# Editing a nanobody against a Kistimonas cupin protein

The target is a cupin domain-containing protein from Kistimonas, possibly a single domain of it: MNYKVTIEKNTRIPYTDLLAFADNGIASSTLLKTDTAEVCVMTLDEGEEISEHAVPKEVLIQVFEGRIAFTIDGEILDIRPGEIVRMAPQAPHSLRALEPSRMMLSLLSV

The starting binder is a nanobody (VHH) of 122 residues: QVQLVESGGGSAQPGGSLRLSCAVSGSLDNLQYIGWFRQAPGKQRELVARILSLGDVENYADSVKGRFTISRDNGWNTVYLQSNSLKPEDSAVYYCNVLILNPSTGYTTNYWGQGTQVTVSS

The site takes in target residues from Leu18 to Ala22, strand segments at Ile26 to Ser29 and Glu38 to Met42, the stretch from Glu48 to Val55, and Leu107. It mixes hydrophobic side chains with acidic and small polar ones. Numbering runs sequentially along each chain, without an antibody scheme.

Every structure and outcome here comes from computer prediction, and none from a laboratory measurement. Each step edits the template, meaning the best design so far, and is compared with it. The first template is the starting nanobody, which has no reliably predicted position on the target.

## Step 1: L52Y

The binder's Leu52, in CDR2, becomes tyrosine. With the template unplaced, the leucine has no known partners.

Predicted affinity falls, and the edit is dropped. The variant cannot be placed either, so no contacts explain the loss.

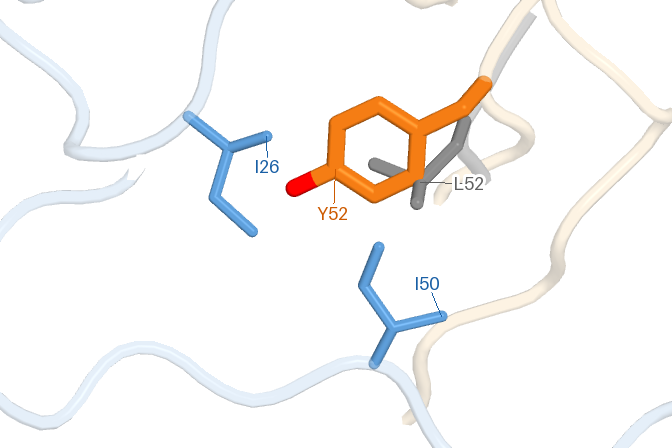
L52Y near Ile26 and Ile50, with the old side chain in gray, the new one in orange and target residues in blue. Throughout, dashed lines are the polar contacts of just the one model drawn; some don't hold up in repeat predictions, and the text doesn't count them.

## Step 2: Y107W

In CDR3, the binder's Tyr107, which has no assignable contacts, becomes the larger tryptophan.

This is predicted to be harmful, so tyrosine stays. The binding position remains uncertain, and any objection to the extra bulk is only a guess.

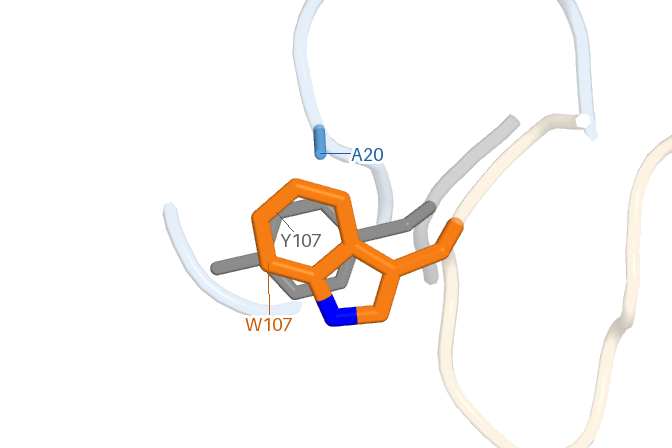
Y107W near the target's Ala20.

## Step 3: Y107L

The same binder tyrosine, still without known partners, now becomes leucine.

Predicted affinity holds level, and the template is unchanged. Neither design docks convincingly, so the tie says little about the value of an aromatic ring here.

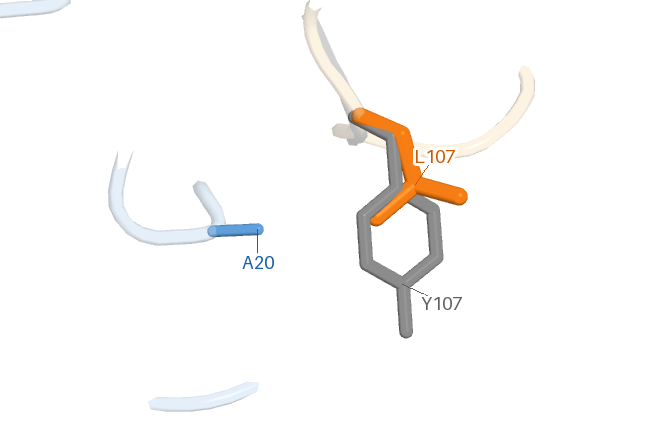
Y107L beside the target's Ala20.

## Step 4: G106K

The binder's Gly106, also in CDR3 and with no contacts to go on, becomes lysine.

The modelled interface improves, and this variant becomes the template. The nanobody now has a credible position, with Lys106 lying against the target's Leu18 and forming a backbone-to-backbone hydrogen bond with Ala20. Lysine's hydrocarbon stem can cover a leucine, and replacing a flexible glycine may also steady the loop.

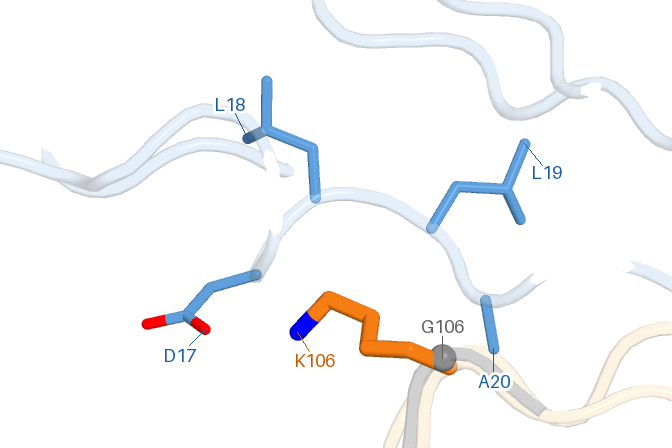
G106K with the target's Asp17, Leu18, Leu19 and Ala20.

## Step 5: N59D

The binder's Asn59, in CDR2, hydrogen-bonds to the backbone of the target's Glu49. It becomes aspartate, similar in shape but negatively charged.

The edit is predicted to be harmless but no improvement, and it is not kept. Asp59 rests on the target's Ile50 and hydrogen-bonds to both backbone and side chain of Ser51. One polar arrangement seems to replace another of similar worth.

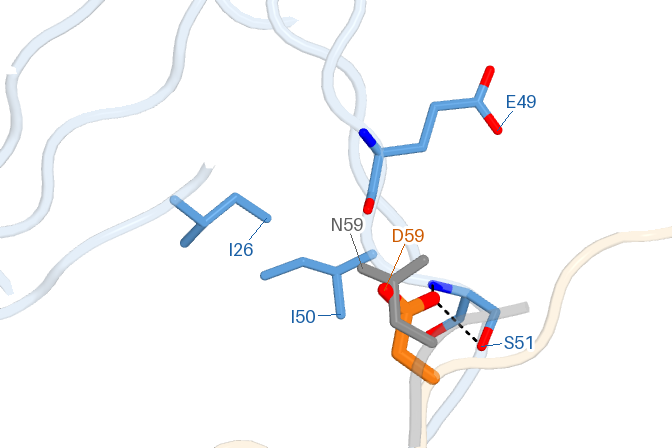
N59D with the target's Glu49, Ile50 and Ser51.

## Step 6: N97S

The binder's Asn97, at the start of CDR3, makes no consistent contact with the target. It becomes serine.

The modelled interface deteriorates, and asparagine is retained. The variant no longer has a dependable position on the target. Contacts do not account for this, though Asn97 may support the loop from within the nanobody.

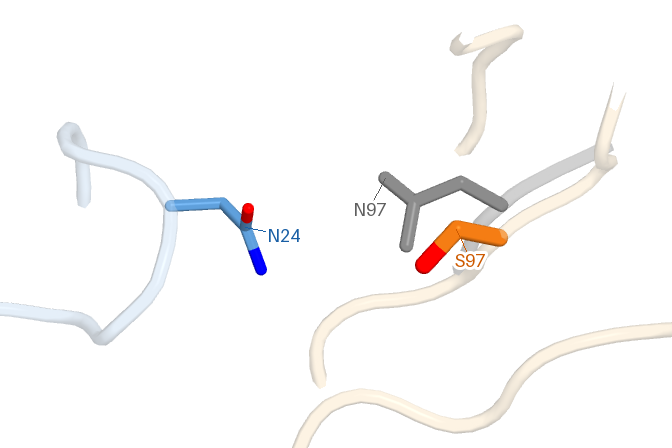
N97S near the target's Asn24.

## Step 7: Q32I, L54I, E58A and N59D

The binder's Gln32, in CDR1, lies against the target's Ser28 and hydrogen-bonds to its backbone and side chain. In CDR2, Leu54 touches the target's Cys40, Glu58 grazes Ser51, and Asn59 bonds to the Glu49 backbone.

Predicted affinity rises sharply, and all four edits enter the template. Ile32 gives up the hydrogen bonds but covers Ala27 as well as Ser28. Ile54 reaches the target's Glu38, Cys40 and Leu107. Ala58 brushes Ser51 and His53, while Asp59 repeats its contacts from step 5.

Broader nonpolar packing is a plausible reason, as is removing Glu58's charge near an acidic surface. No edit can be credited individually, and N59D made no difference when tried alone.

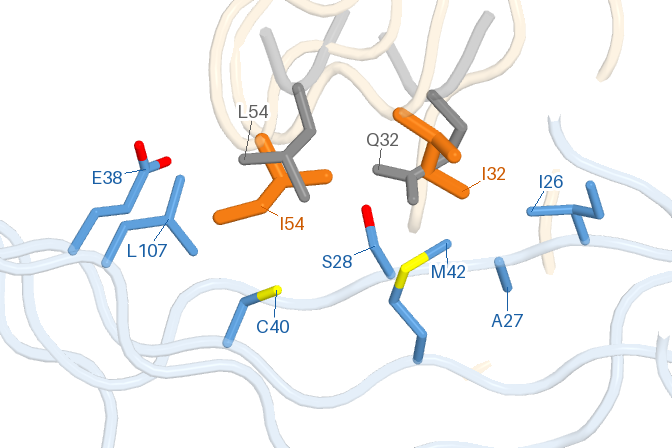
L54I and Q32I with the target's Ala27, Ser28, Glu38, Cys40 and Leu107.

## Step 8: V57I

The binder's Val57, in CDR2, sits against the target's His53. Isoleucine lengthens it by one carbon.

Predicted affinity is essentially unchanged, so valine stays. Ile57 keeps His53 and also reaches the target's Val55. There appears to be room for the extra carbon, but an added contact need not bring a gain.

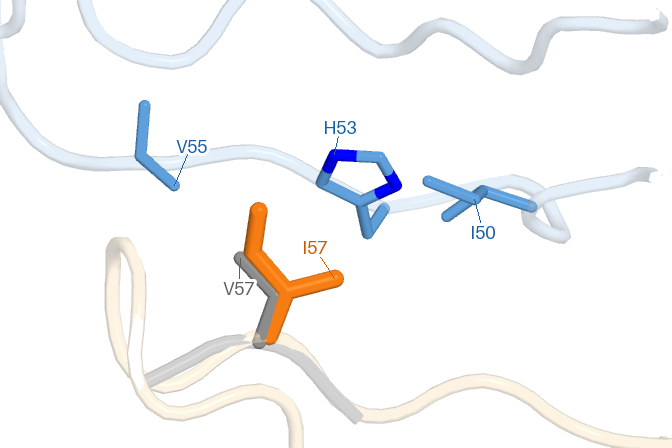
V57I with the target's Ile50, His53 and Val55.

## Step 9: S104D

The binder's Ser104, in CDR3, has no lasting contact with the target. It becomes aspartate.

This is expected neither to help nor to hurt, and the template stands. Asp104 also stays clear of the target, which probably explains why the new charge is tolerated.

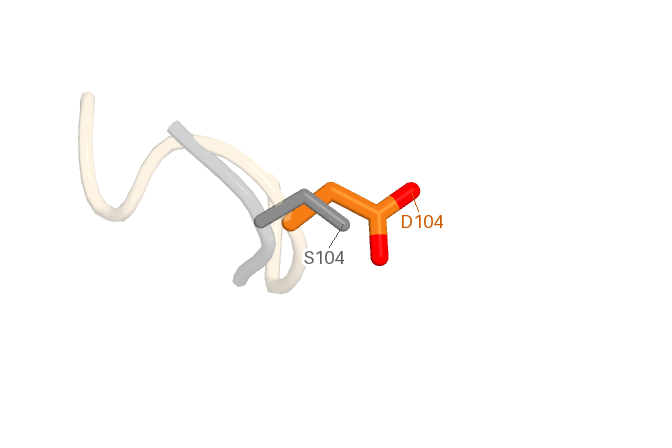
S104D, with no target residue close enough to be drawn.

## Step 10: D59Y

The binder's Asp59, which rests on the target's Ile50 and hydrogen-bonds to Ser51, becomes tyrosine.

Predicted affinity falls steeply, and the edit is discarded. The variant cannot be placed with confidence. Since asparagine and aspartate both serve here, the likely need is a short polar side chain that can bond close to the target's backbone, where a large ring would fit poorly.

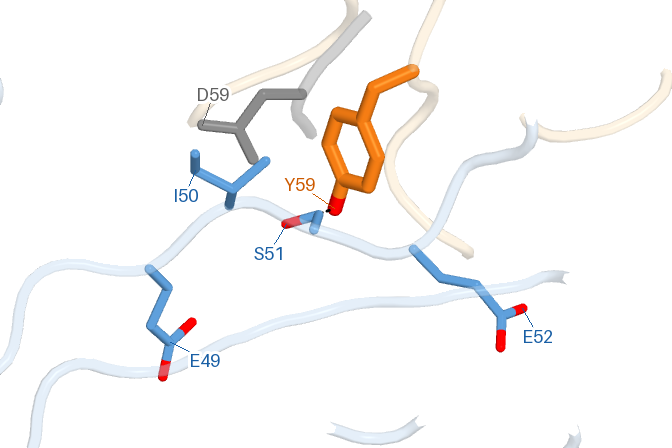
D59Y with the target's Glu49, Ile50, Ser51 and Glu52.

## Step 11: T108S

The binder's Thr108, in CDR3, lightly touches the target's Ala22 and Ala27. Serine keeps its hydroxyl and removes its methyl group.

The edit is predicted to be helpful and joins the template. Ser108 only skims Ala22, but the binder's Lys106 now lies against Leu19 as well as Leu18. The benefit may be indirect, with a smaller residue letting the loop settle closer to the target.

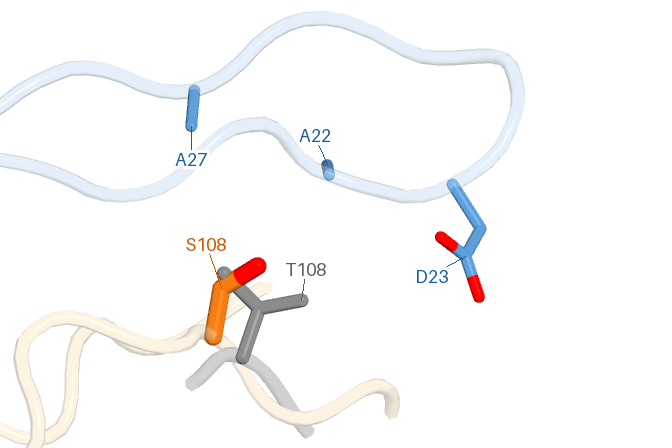
T108S with the target's Ala22, Asp23 and Ala27.

## Step 12: R50F, G55D, L101M and Y107F

In CDR2, the binder's Arg50 lies on the target's Ile26 and forms a salt bridge with Glu48, while Gly55 grazes the target's Glu38, Val55 and Leu107. In CDR3, Leu101 touches the target's Leu19 and Ser29, and Tyr107 covers Ala20.

The modelled interface deteriorates badly, and none of the edits is kept. No reliable position remains. Phenylalanine cannot form the salt bridge, and Asp55 would bring a negative charge near Glu38. Either could matter, but this variant cannot separate the four edits.

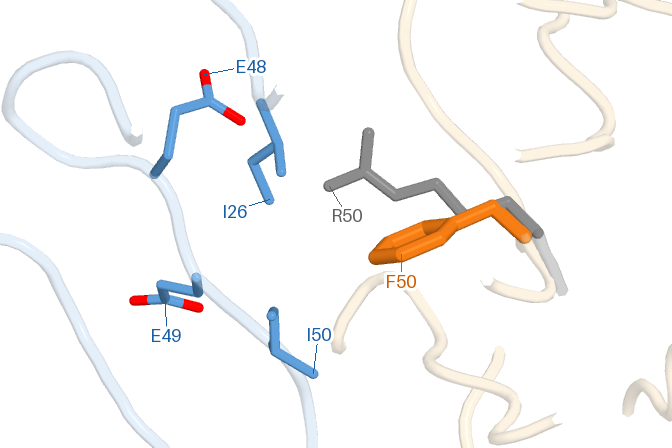
R50F near the target's Ile26, Glu48, Glu49 and Ile50, with the variant laid onto the earlier design's pose.

## Step 13: I54Y, G55L, V57L and L101I

The binder's Ile54 and Gly55 both face the target's Glu38 and Leu107, with Ile54 also on Cys40. Its Val57 meets the target's His53, and Leu101 meets Leu19 and Ser29.

Together these edits are expected to hurt severely, so the template stays. The variant has no trustworthy docking position. Three nearby CDR2 residues grow at once, which suggests crowding, though the blame cannot be assigned.

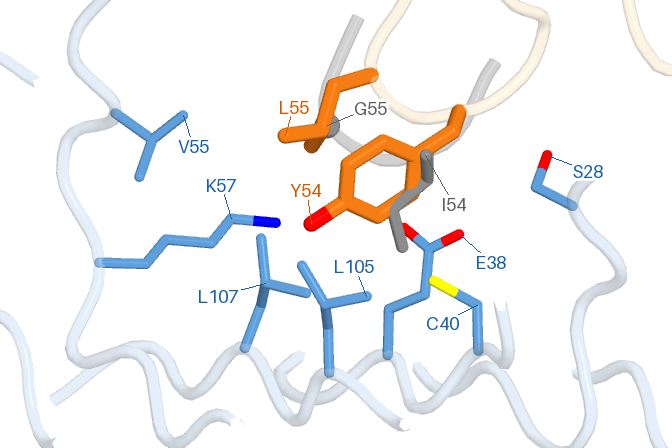
I54Y and G55L with the target's Glu38, Cys40, Val55, Leu105 and Leu107.

## Step 14: I54Y, V57S, L101E and K106R

The binder's Ile54, Val57 and Leu101 have the partners just described. Its Lys106 lies on the target's Leu18 and Leu19 and bonds through its backbone to Ala20.

Predicted affinity drops a long way, and the set is rejected. Again the nanobody cannot be placed. Tyrosine may be too large at position 54, while serine and glutamate put polar groups where nonpolar ones were packing. The effect of arginine cannot be read from this mixture.

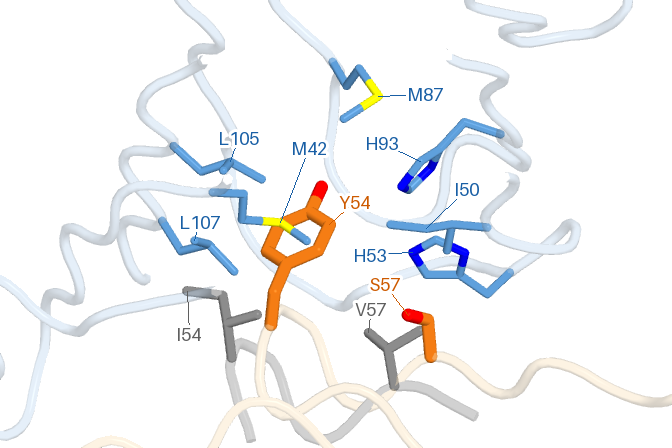
I54Y and V57S with the target's Met42, Ile50, His53, Leu105 and Leu107.

## Step 15: I32T, I54M, Y107F and S108Y

The binder's Ile32 covers the target's Ala27 and Ser28, and Ile54 touches Glu38, Cys40 and Leu107. In CDR3, Tyr107 rests on the target's Ala20 and Ser108 skims Ala22.

The combination is predicted to be very harmful and is set aside. Thr32 keeps its partners and adds a hydrogen bond to the Ser28 backbone. Met54 trades Glu38 for the target's Met42 and Leu105. Tyr108 spreads over Leu19, Ala20, Ala22 and Ala27 and bonds to the Ala20 backbone.

Meanwhile, Phe107 has no stable contact, Leu101 loses Ser29, and Lys106 leaves both leucines while gaining a bond to the target's Asp17 backbone. The bulky Tyr108 may be displacing its neighbours in CDR3, although it is not tested alone.

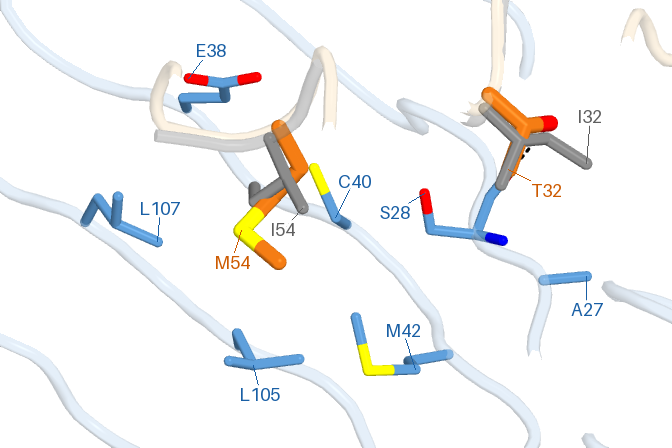
I54M and I32T with the target's Ala27, Ser28, Cys40, Met42, Leu105 and Leu107.

## Step 16: I32Q, I54L, A58P and K106G

Three binder positions return to their starting residues: Ile32, on the target's Ala27 and Ser28; Ile54, on Glu38, Cys40 and Leu107; and Lys106, on Leu18, Leu19 and Ala20. Ala58, which brushes the target's Ser51 and His53, becomes proline.

Predicted affinity falls heavily, leaving the template in place. No convincing position is found. Lost packing could be responsible, and proline may also distort the CDR2 backbone.

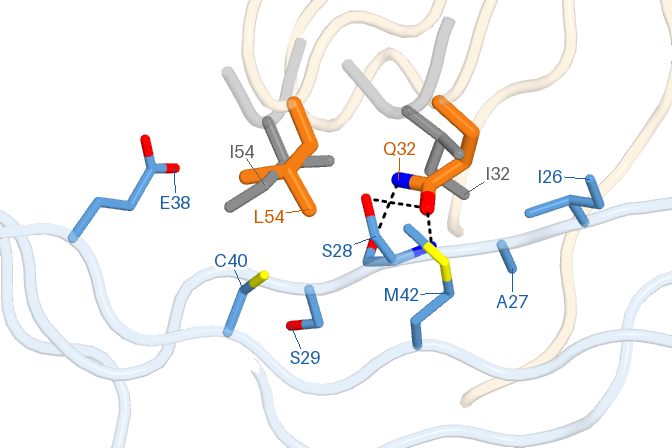
I54L and I32Q with the target's Ala27, Ser28, Glu38 and Cys40.

## Step 17: I32Q, I54L, D59N and K106G

The same three reversions are now joined by one at the binder's Asp59, which touches the target's Ile50 and bonds to Ser51.

The modelled interface deteriorates greatly, and the template is retained. Gln32 keeps Ala27 and Ser28 and regains its hydrogen bonds. Asn59 keeps the aspartate's contacts and adds the Glu49 backbone, and the binder's Leu99 picks up Ala22. However, Leu54 touches only Cys40, and Gly106 keeps the Ala20 bond without covering either leucine.

Extra hydrogen bonds apparently do not repay the lost packing. The large drop also occurs without proline, which suggests that the reverted positions matter as a group.

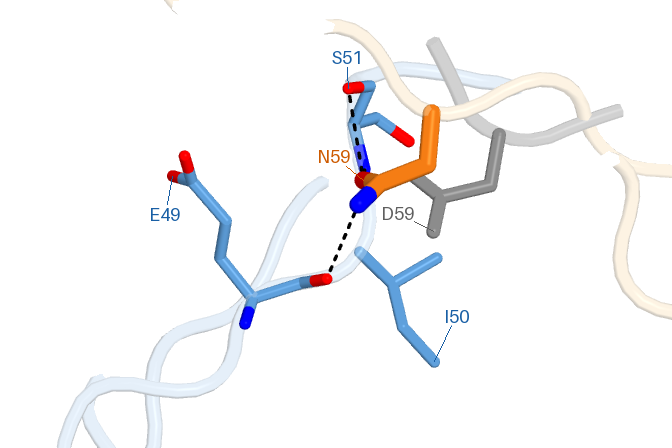
D59N with the target's Glu49, Ile50 and Ser51.

## Step 18: V57L

The binder's Val57, against the target's His53, becomes leucine with no accompanying edit.

Predicted affinity falls sharply, and valine stays. Leu57 still touches His53, so the contacts do not explain the drop. Valine and the tolerated isoleucine both branch at the beta carbon, a shape that may suit this backbone better than leucine's. V57L could therefore account for much of the loss in step 13.

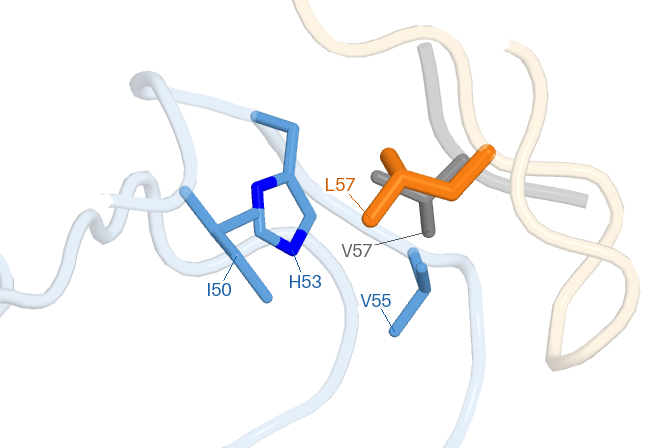
V57L with the target's Ile50, His53 and Val55.

## The best design

The best design is the template from step 11, carrying Q32I, L54I, E58A, N59D, G106K and T108S. It has a confidently modelled interface and far higher predicted affinity than the start.

Its sequence is: QVQLVESGGGSAQPGGSLRLSCAVSGSLDNLIYIGWFRQAPGKQRELVARILSIGDVADYADSVKGRFTISRDNGWNTVYLQSNSLKPEDSAVYYCNVLILNPSTKYSTNYWGQGTQVTVSS

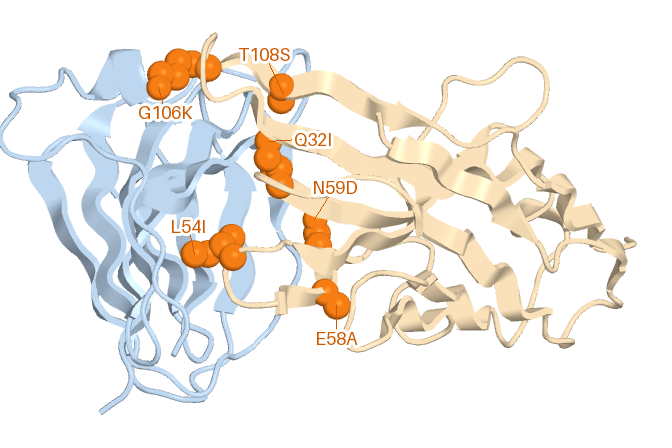
The whole final complex, with the target in pale blue, the binder in pale orange and side chains that differ from the start as orange spheres.

## What this target wants from a binder

In CDR3, the predictions favor a long side chain such as lysine at binder position 106, covering the target's Leu18 and Leu19 while its backbone bonds to Ala20. They also favor a small serine at 108. Each of these edits helps on its own. The binder's Leu101 and Tyr107 complete the packing, and Asn97 is best kept despite making no steady contact.

In CDR1 and CDR2, the favored set has isoleucine at 32 for the target's Ala27 and Ser28, and isoleucine at 54 for Glu38, Cys40 and Leu107, though the evidence for both comes from grouped edits. Position 57 prefers valine or isoleucine against His53, and 59 takes aspartate or asparagine beside Ile50 and Ser51.

The modelled interface also uses the binder's Arg50 for a salt bridge with Glu48, Leu52 against the target's Ile50, and the Tyr60 backbone for a hydrogen bond to Ser51. The binder's Asp62 lies near the like-charged Glu49, a possible weakness that remains untested.

The predictions argue against tyrosine at binder position 59 and leucine at 57, and more tentatively against larger residues at 52, 54, 55, 107 and 108. Overall, they favor closely fitting side chains that preserve their neighbours' packing over bulk or hydrogen bonds added for their own sake.